# Mutating a minibinder against a Treponema Hpt domain

A lone histidine stands out on the helical face of our target, an Hpt domain protein from Treponema. It shares the binding site with a patch of leucines and a scattering of charged side chains.

The target sequence: MDDTDGKILDSEKGLSLVDNDGELYRLLLDTFLSDAKFDPESFGKLVSAGNRDGAASYIHALKGAGRQIGAERLAAAGQRLEDVLRGKAGGNVAALAGKVLTEYELASEAVRNFRL

The starting minibinder, 86 residues long: SREEAFEEFLQDLYALAREALRKLRSGEGFTEEDFEQSREIVERLRDLFAQIFADDEEIQERGEEATAMAFRLLRRILEESRAARA

Computed backbone of the complex, before any changes:
Amino acid sequence: MDDTDGKILDSEKGLSLVDNDGELYRLLLDTFLSDAKFDPESFGKLVSAGNRDGAASYIHALKGAGRQIGAERLAAAGQRLEDVLRGKAGGNVAALAGKVLTEYELASEAVRNFRL
Amino acid sequence: SREEAFEEFLQDLYALAREALRKLRSGEGFTEEDFEQSREIVERLRDLFAQIFADDEEIQERGEEATAMAFRLLRRILEESRAARA
Repeated sequence: MDDTDGKILDSEKGLSLVDNDGELYRLLLDTFLSDAKFDPESFGKLVSAGNRDGAASYIHALKGAGRQIGAERLAAAGQRLEDVLRGKAGGNVAALAGKVLTEYELASEAVRNFRL
Repeated sequence: SREEAFEEFLQDLYALAREALRKLRSGEGFTEEDFEQSREIVERLRDLFAQIFADDEEIQERGEEATAMAFRLLRRILEESRAARA
């Protein structure tokens, strides 16, 4: 079983975090789109400069925003990349960043299409 | 329990955002003073949470994530309230 078994946007989980307040959840989703962007060029520059702490912090912020709205696949992809960047696990940074980008794009599309 | 304490922390954080949103939507307005008071409460909640969960890195990360989003929500509500008064 891999990470892609789950929902791209688990809105029931996201709603539960805000006590099922639909208007507040809509605001969370809007805030995600405006504030929690993944720019692969910016991330890549951090990695190529050897700035693993900066790259990890970048992914940490994205992972957290995803978790708060119910984008658990994105959060999981972010966690794996963050673990590698922080030296807690082995893995291919470029491949994991590609997975994060894919999950970010899927989550963003799901957010734009979400209706209460 | 520790799970219950985490859930209470989340409820307290998002209750601040919910009240701020209520003020915005009702026309009462969410002011700079309201924001500052809310920010102080969020910081106290964050500090207490960090103290309670000092030995659990995963829960600390989740608390930090929720705190950051709560600040973003409160700031967004403040800006919308400013625009509504303009």

All structures and outcomes here are computed predictions, and none has been confirmed by experiment. The binder meets the target through its helices 1 and 3. Each candidate is made from, and compared with, the baseline, meaning the best design so far.

## E57->Q, A66->N and R76->M

What happens when helix 3 takes these mutations together? The candidate is predicted to bind worse and is dropped. Binder position 57 loses its salt bridge to target K88, while N66 gains a hydrogen bond to target Q68. M76 keeps the arginine's packing against target L27, but trades D30 and a hydrogen bond to S34 for contact with T31. This candidate alone cannot assign the blame.

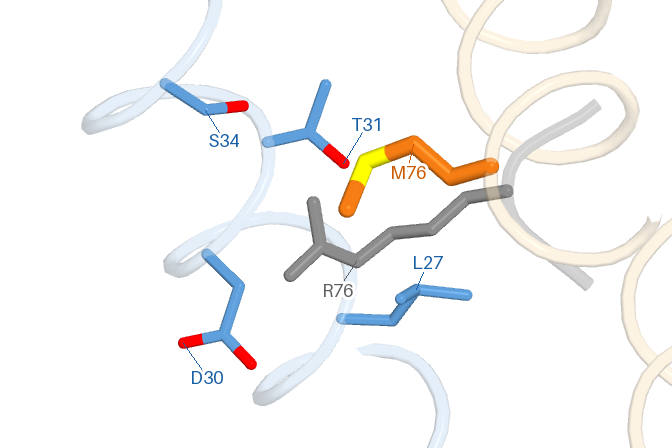
R76->M near target L27, D30, T31 and S34, with the old side chain gray, the new one orange and target residues blue. The close-ups each come from a single predicted structure, whose polar contacts are dashed; some don't hold up in repeat predictions, and the text doesn't count them.

## E57->F

How does an aromatic ring fare at this helix 3 position? Predicted binding is about the same, so the baseline stays. The phenylalanine only grazes target K88, suggesting that the glutamate's salt bridge is worth little.

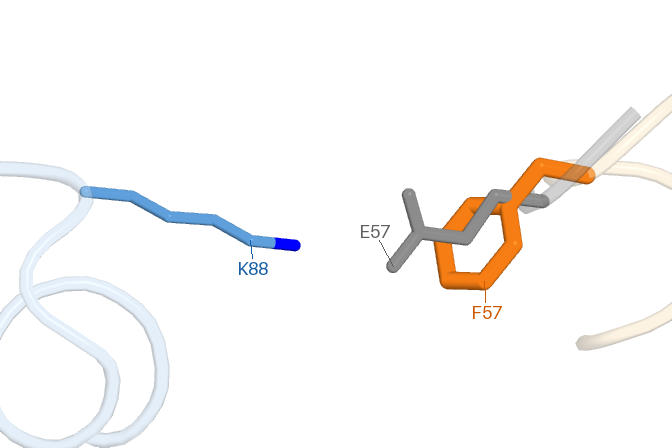
E57->F beside target K88.

## E57->Q

What about glutamine there, on its own? Expected affinity hardly moves, and E57 remains. Q57 has no lasting target contact, so the earlier combined loss probably involves A66->N, R76->M or both.

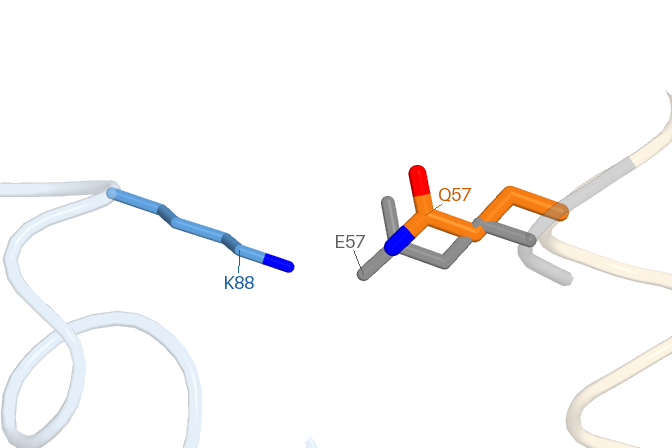
E57->Q beside target K88.

## L21->F

What does a larger hydrophobic side chain do on helix 1? It is predicted to bind far better and enters the baseline. The leucine rests against target E23 alone, whereas F21 also reaches L24 and L27, plausibly burying more of the leucine patch. Nearby, binder Y14 shifts from target V18 and L24 to L17, and binder R18 exchanges its D21 salt bridge for packing against D19 and L24.

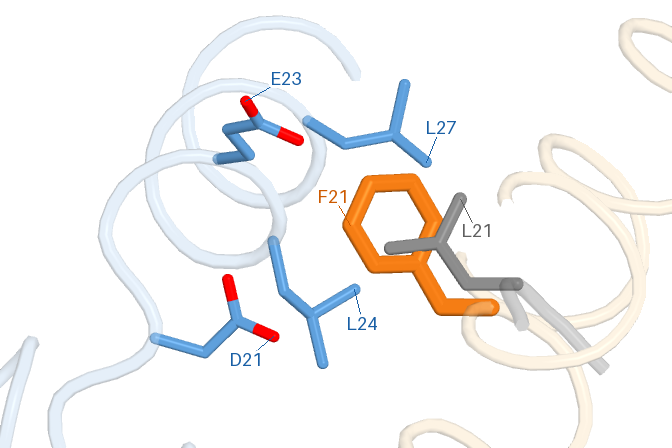
L21->F among target D21, E23, L24 and L27.

## E7->F, R72->A and R76->H

What follows from replacing charges on both helices? Predicted binding stays about level, and nothing is kept. Binder position 7 has no steady contact either way, and A72 gives up packing against target D35. H76 still lies against target L27 and D30, but its hydrogen bond goes to T31 instead of the D30 backbone.

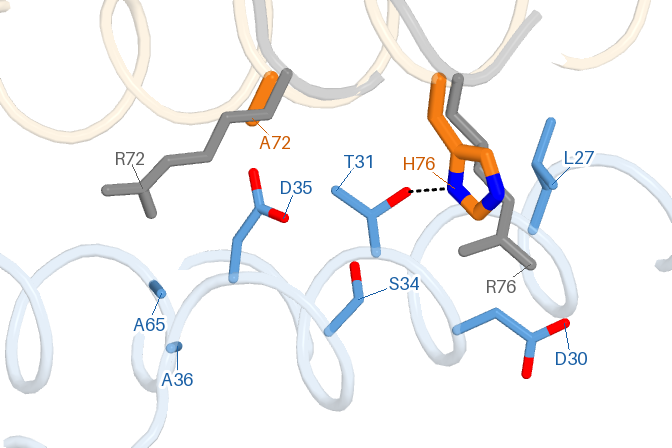
R76->H and R72->A near target L27, D30, T31, S34 and D35.

## E7->F

Does the helix 1 mutation matter alone? It is expected to reduce affinity and is discarded. Neither side chain steadily touches the target, so the contacts do not explain the loss.

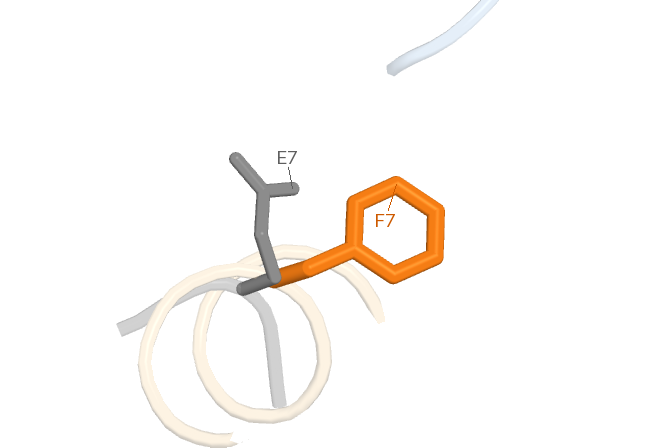
E7->F, with no target residue close enough to draw.

## R72->A

And the helix 3 alanine alone? It is predicted to bind about as well as the baseline, which stands. A72 merely brushes target T31 and D35, so the arginine's packing against D35 seems dispensable.

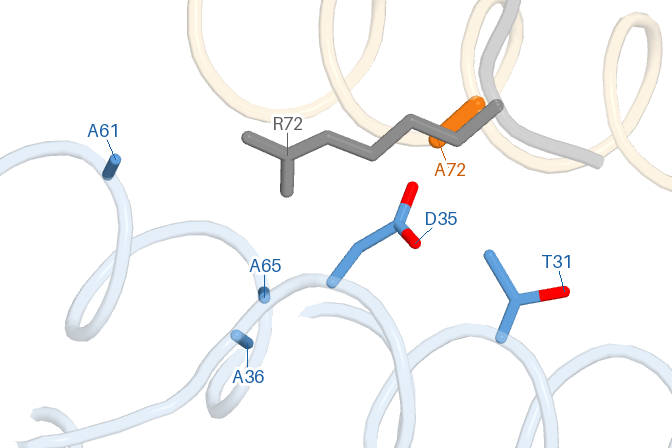
R72->A near target T31, D35 and A36.

## R25->K, R76->H and E80->L

How does lysine on helix 1 combine with histidine and leucine on helix 3? The set is expected to enhance affinity and becomes the baseline. Binder K25 keeps the salt bridge to target E23 but loses that to D21. H76 again swaps a hydrogen bond to the target's D30 backbone for one to T31, and L80 settles against target L27, which the glutamate only skims. Extra hydrophobic cover may help, but no single mutation can take the credit.

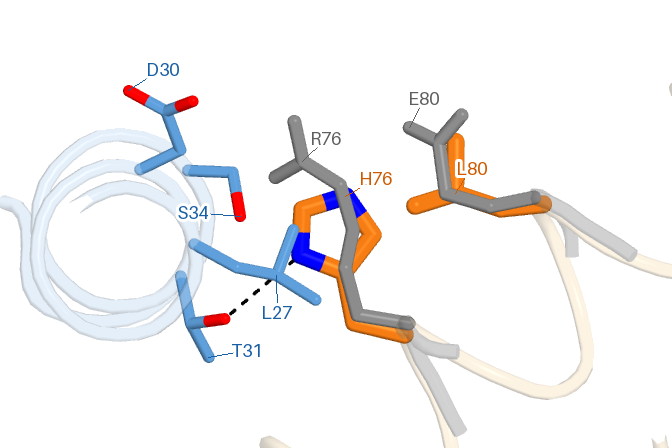
R76->H and E80->L near target L27, D30, T31 and S34.

## E65->Q

What if this helix 3 glutamate keeps its shape but loses its charge? The candidate is predicted to bind far worse, so E65 stays. Packing against target G64 survives, but salt bridges to target K63 and R67 give way to a hydrogen bond with R67. Binder R18 and R62 also lose contacts. This basic patch appears to need a negative partner.

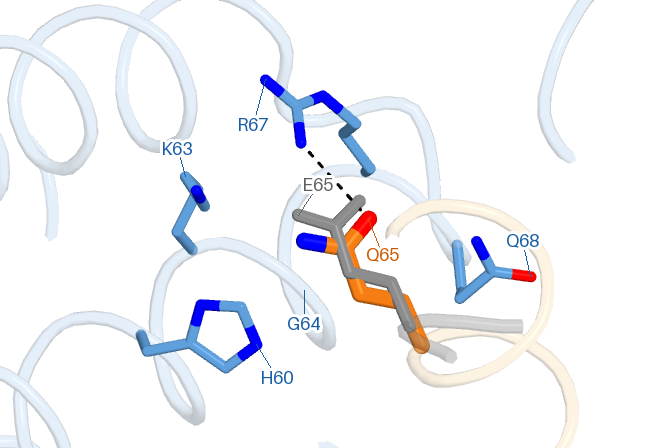
E65->Q near target K63, G64 and R67.

## L80->R

How does arginine fare near the end of helix 3? It is expected to reduce affinity sharply and is not kept. R80 forms a salt bridge with target D30 in place of the leucine's contact with L27. The ion pair apparently cannot repay the lost nonpolar packing.

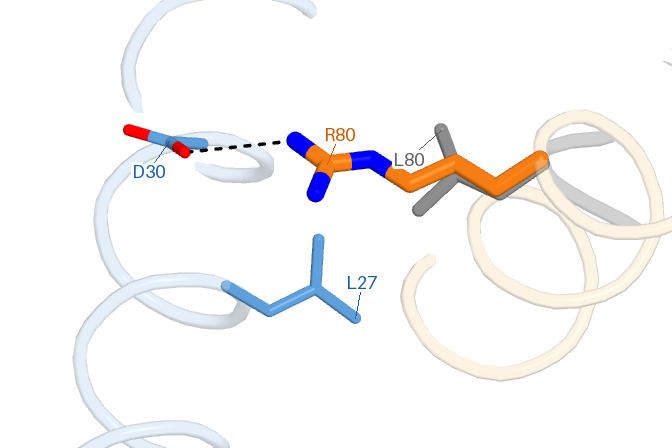
L80->R beside target L27 and D30.

## R72->A alongside H76

Does this mutation behave differently in the current baseline? Predicted binding is again about unchanged, and R72 remains. As before, packing against target D35 dwindles to glancing contact with T31 and D35.

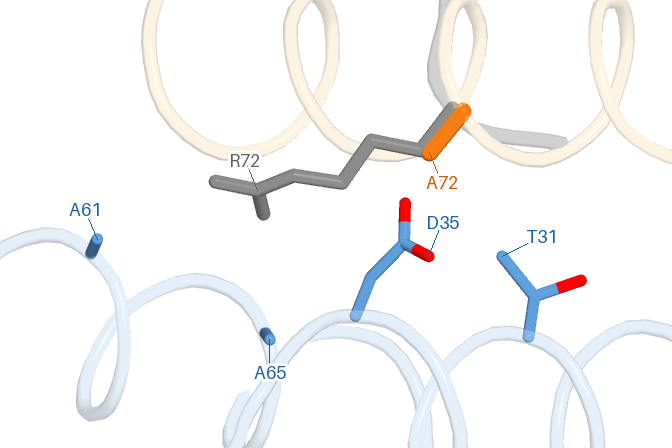
R72->A near target T31, D35, A61 and A65.

## L10->A

What comes of trimming a leucine on helix 1? The candidate is predicted to bind better and is carried forward. A10 largely withdraws from target L17, while binder Q11 gains a hydrogen bond to the target's S16 backbone and binder Y14 adds packing against V18 and L28. In exchange, binder R18 leaves target D19, and H76 and L80 leave target L27. The smaller side chain may let helix 1 seat more comfortably.

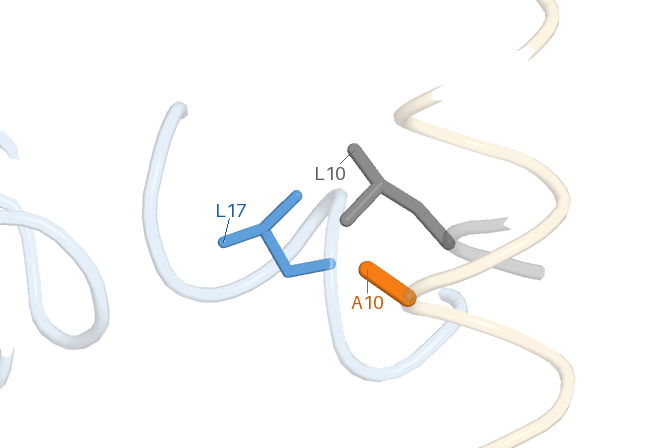
L10->A beside target L17.

## R72->E

What does reversing this helix 3 charge do? It is expected to reduce affinity, so the baseline holds. Binder R72 now has a salt bridge to target D35, and glutamate puts a like charge there instead. Since alanine is tolerated in earlier baselines, repulsion is a likelier cause than the missing arginine.

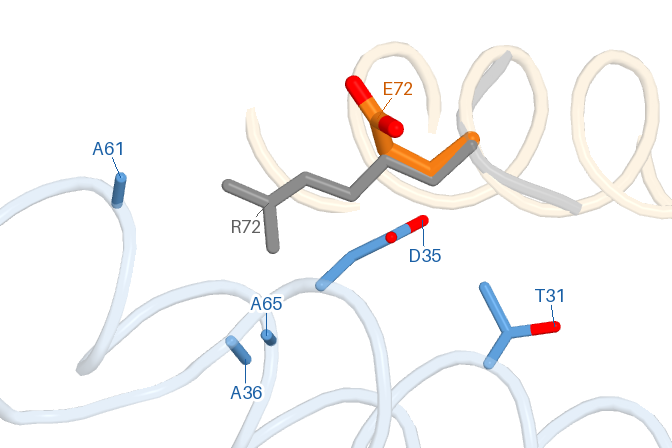
R72->E near target T31, D35 and A36.

## L73->R

What about arginine one position along? This candidate is predicted to bind far worse and is set aside. Binder L73 nestles among target L24, L27 and L28. The variant cannot be placed reliably, so its contacts are unknown, but burying a charge among leucines would probably be costly.

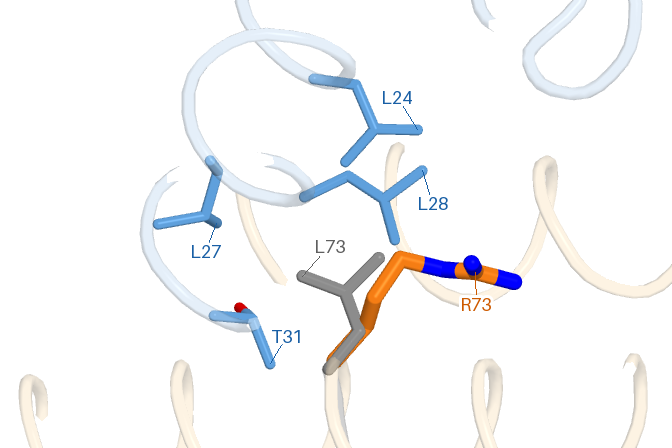
L73->R laid onto the earlier design's pose, near target L24, L27, L28 and T31.

## E61->N

How does a shorter, neutral side chain do here on helix 3? Expected affinity is roughly unchanged, and E61 is retained. The glutamate packs against and hydrogen-bonds to target H60 and pairs with K63, while asparagine scarcely reaches either. Relief from the like charge of target E82 may offset those losses.

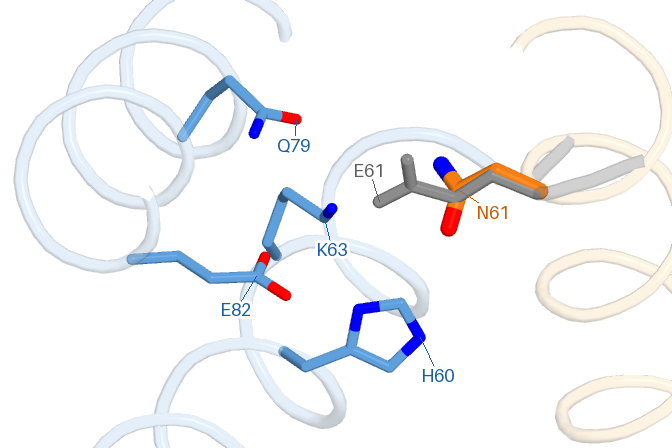
E61->N near target H60, K63, Q79 and E82.

## R62->K

Does the choice of basic residue matter at the next position? Predicted binding is much the same, leaving the baseline in place. Both side chains only graze target Q68, and binder E61 loses its hydrogen bond to target H60 without evident cost.

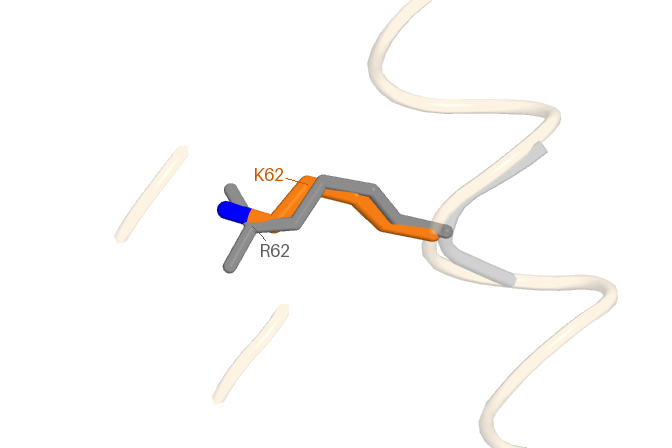
R62->K, with no target residue close enough to draw.

## R62->A

What if that charge goes altogether? The prediction is again about level, and R62 stays. Contact with target Q68 remains marginal. Binder E7 gains a hydrogen bond to target S16 as E61 loses its bond to target H60. Position 62 seems to contribute little.

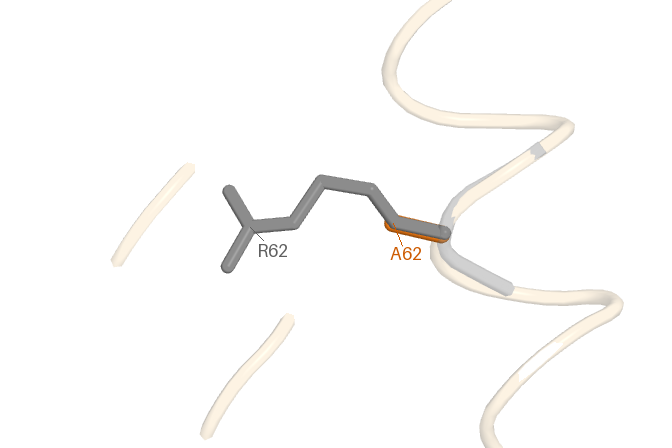
R62->A, with no target residue close enough to draw.

## Y14->R

How does arginine compare with tyrosine on helix 1? It is expected to reduce affinity greatly and is dropped. R14 still touches target L17 and V18, adding a hydrogen bond to the L17 backbone and a salt bridge to D19. However, the tyrosine's packing against target L28 and hydrogen bond to Q68 vanish, as do the bonds from binder Q11 and R18 to the target backbone. A ring with a polar tip seems to suit this partly hydrophobic spot.

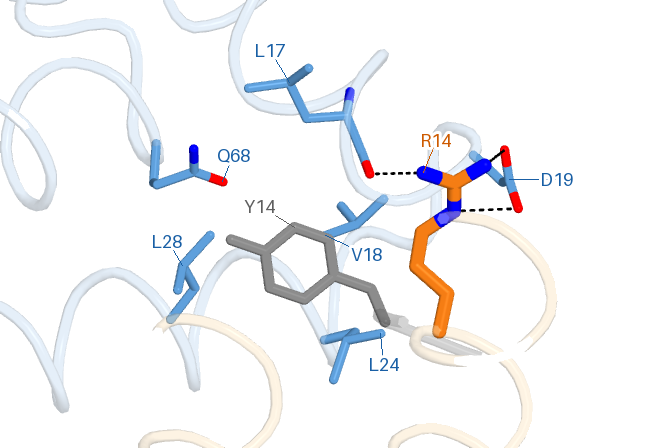
Y14->R among target L17, V18, D19, L28 and Q68.

## A10->L, A17->L and M69->Q

What results from leucines on helix 1 and a glutamine on helix 3? The candidate is predicted to bind far worse and is discarded. In the baseline, binder A10 and A17 just brush target L17 and L24 respectively, while binder M69 sits among target L28, T31, F32, A65 and Q68. The variant yields no trustworthy arrangement. Crowding on helix 1 or polarity at position 69 could be responsible, but their effects cannot be separated.

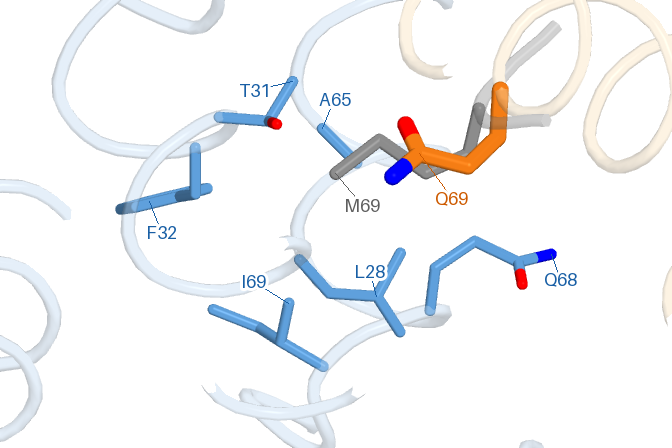
M69->Q near target L28, T31, F32, A65 and Q68.

## The final design

The best design overall carries L10->A, L21->F, R25->K, R76->H and E80->L, and is predicted to bind far better than the start.

Its sequence: SREEAFEEFAQDLYALAREAFRKLKSGEGFTEEDFEQSREIVERLRDLFAQIFADDEEIQERGEEATAMAFRLLRHILELSRAARA

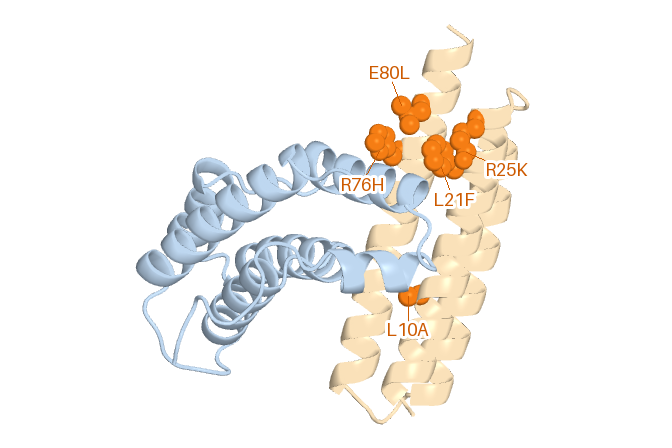
The final complex, with the target pale blue, the binder pale orange and side chains that differ from the start as orange spheres.

## What this target wants from a binder

The predictions favor hydrophobic cover for the target's leucine patch: an aromatic ring at binder position 21, leucine at 73, and tyrosine at 14, which also hydrogen-bonds to target Q68. Binder M69 belongs to this core in the modelled structure, though it is never mutated alone. Beside the core, position 65 needs a negative charge facing target K63 and R67.

At the edges, the predictions favor a small residue at binder position 10, and K25, H76 and L80 as a set. Positions 57, 61 and 62 tolerate the single mutations tried, and 72 accepts alanine. Avoid an acid at 72 opposite target D35, a lone E7->F mutation, and arginine at 14, 73 or 80, even where it offers a new salt bridge.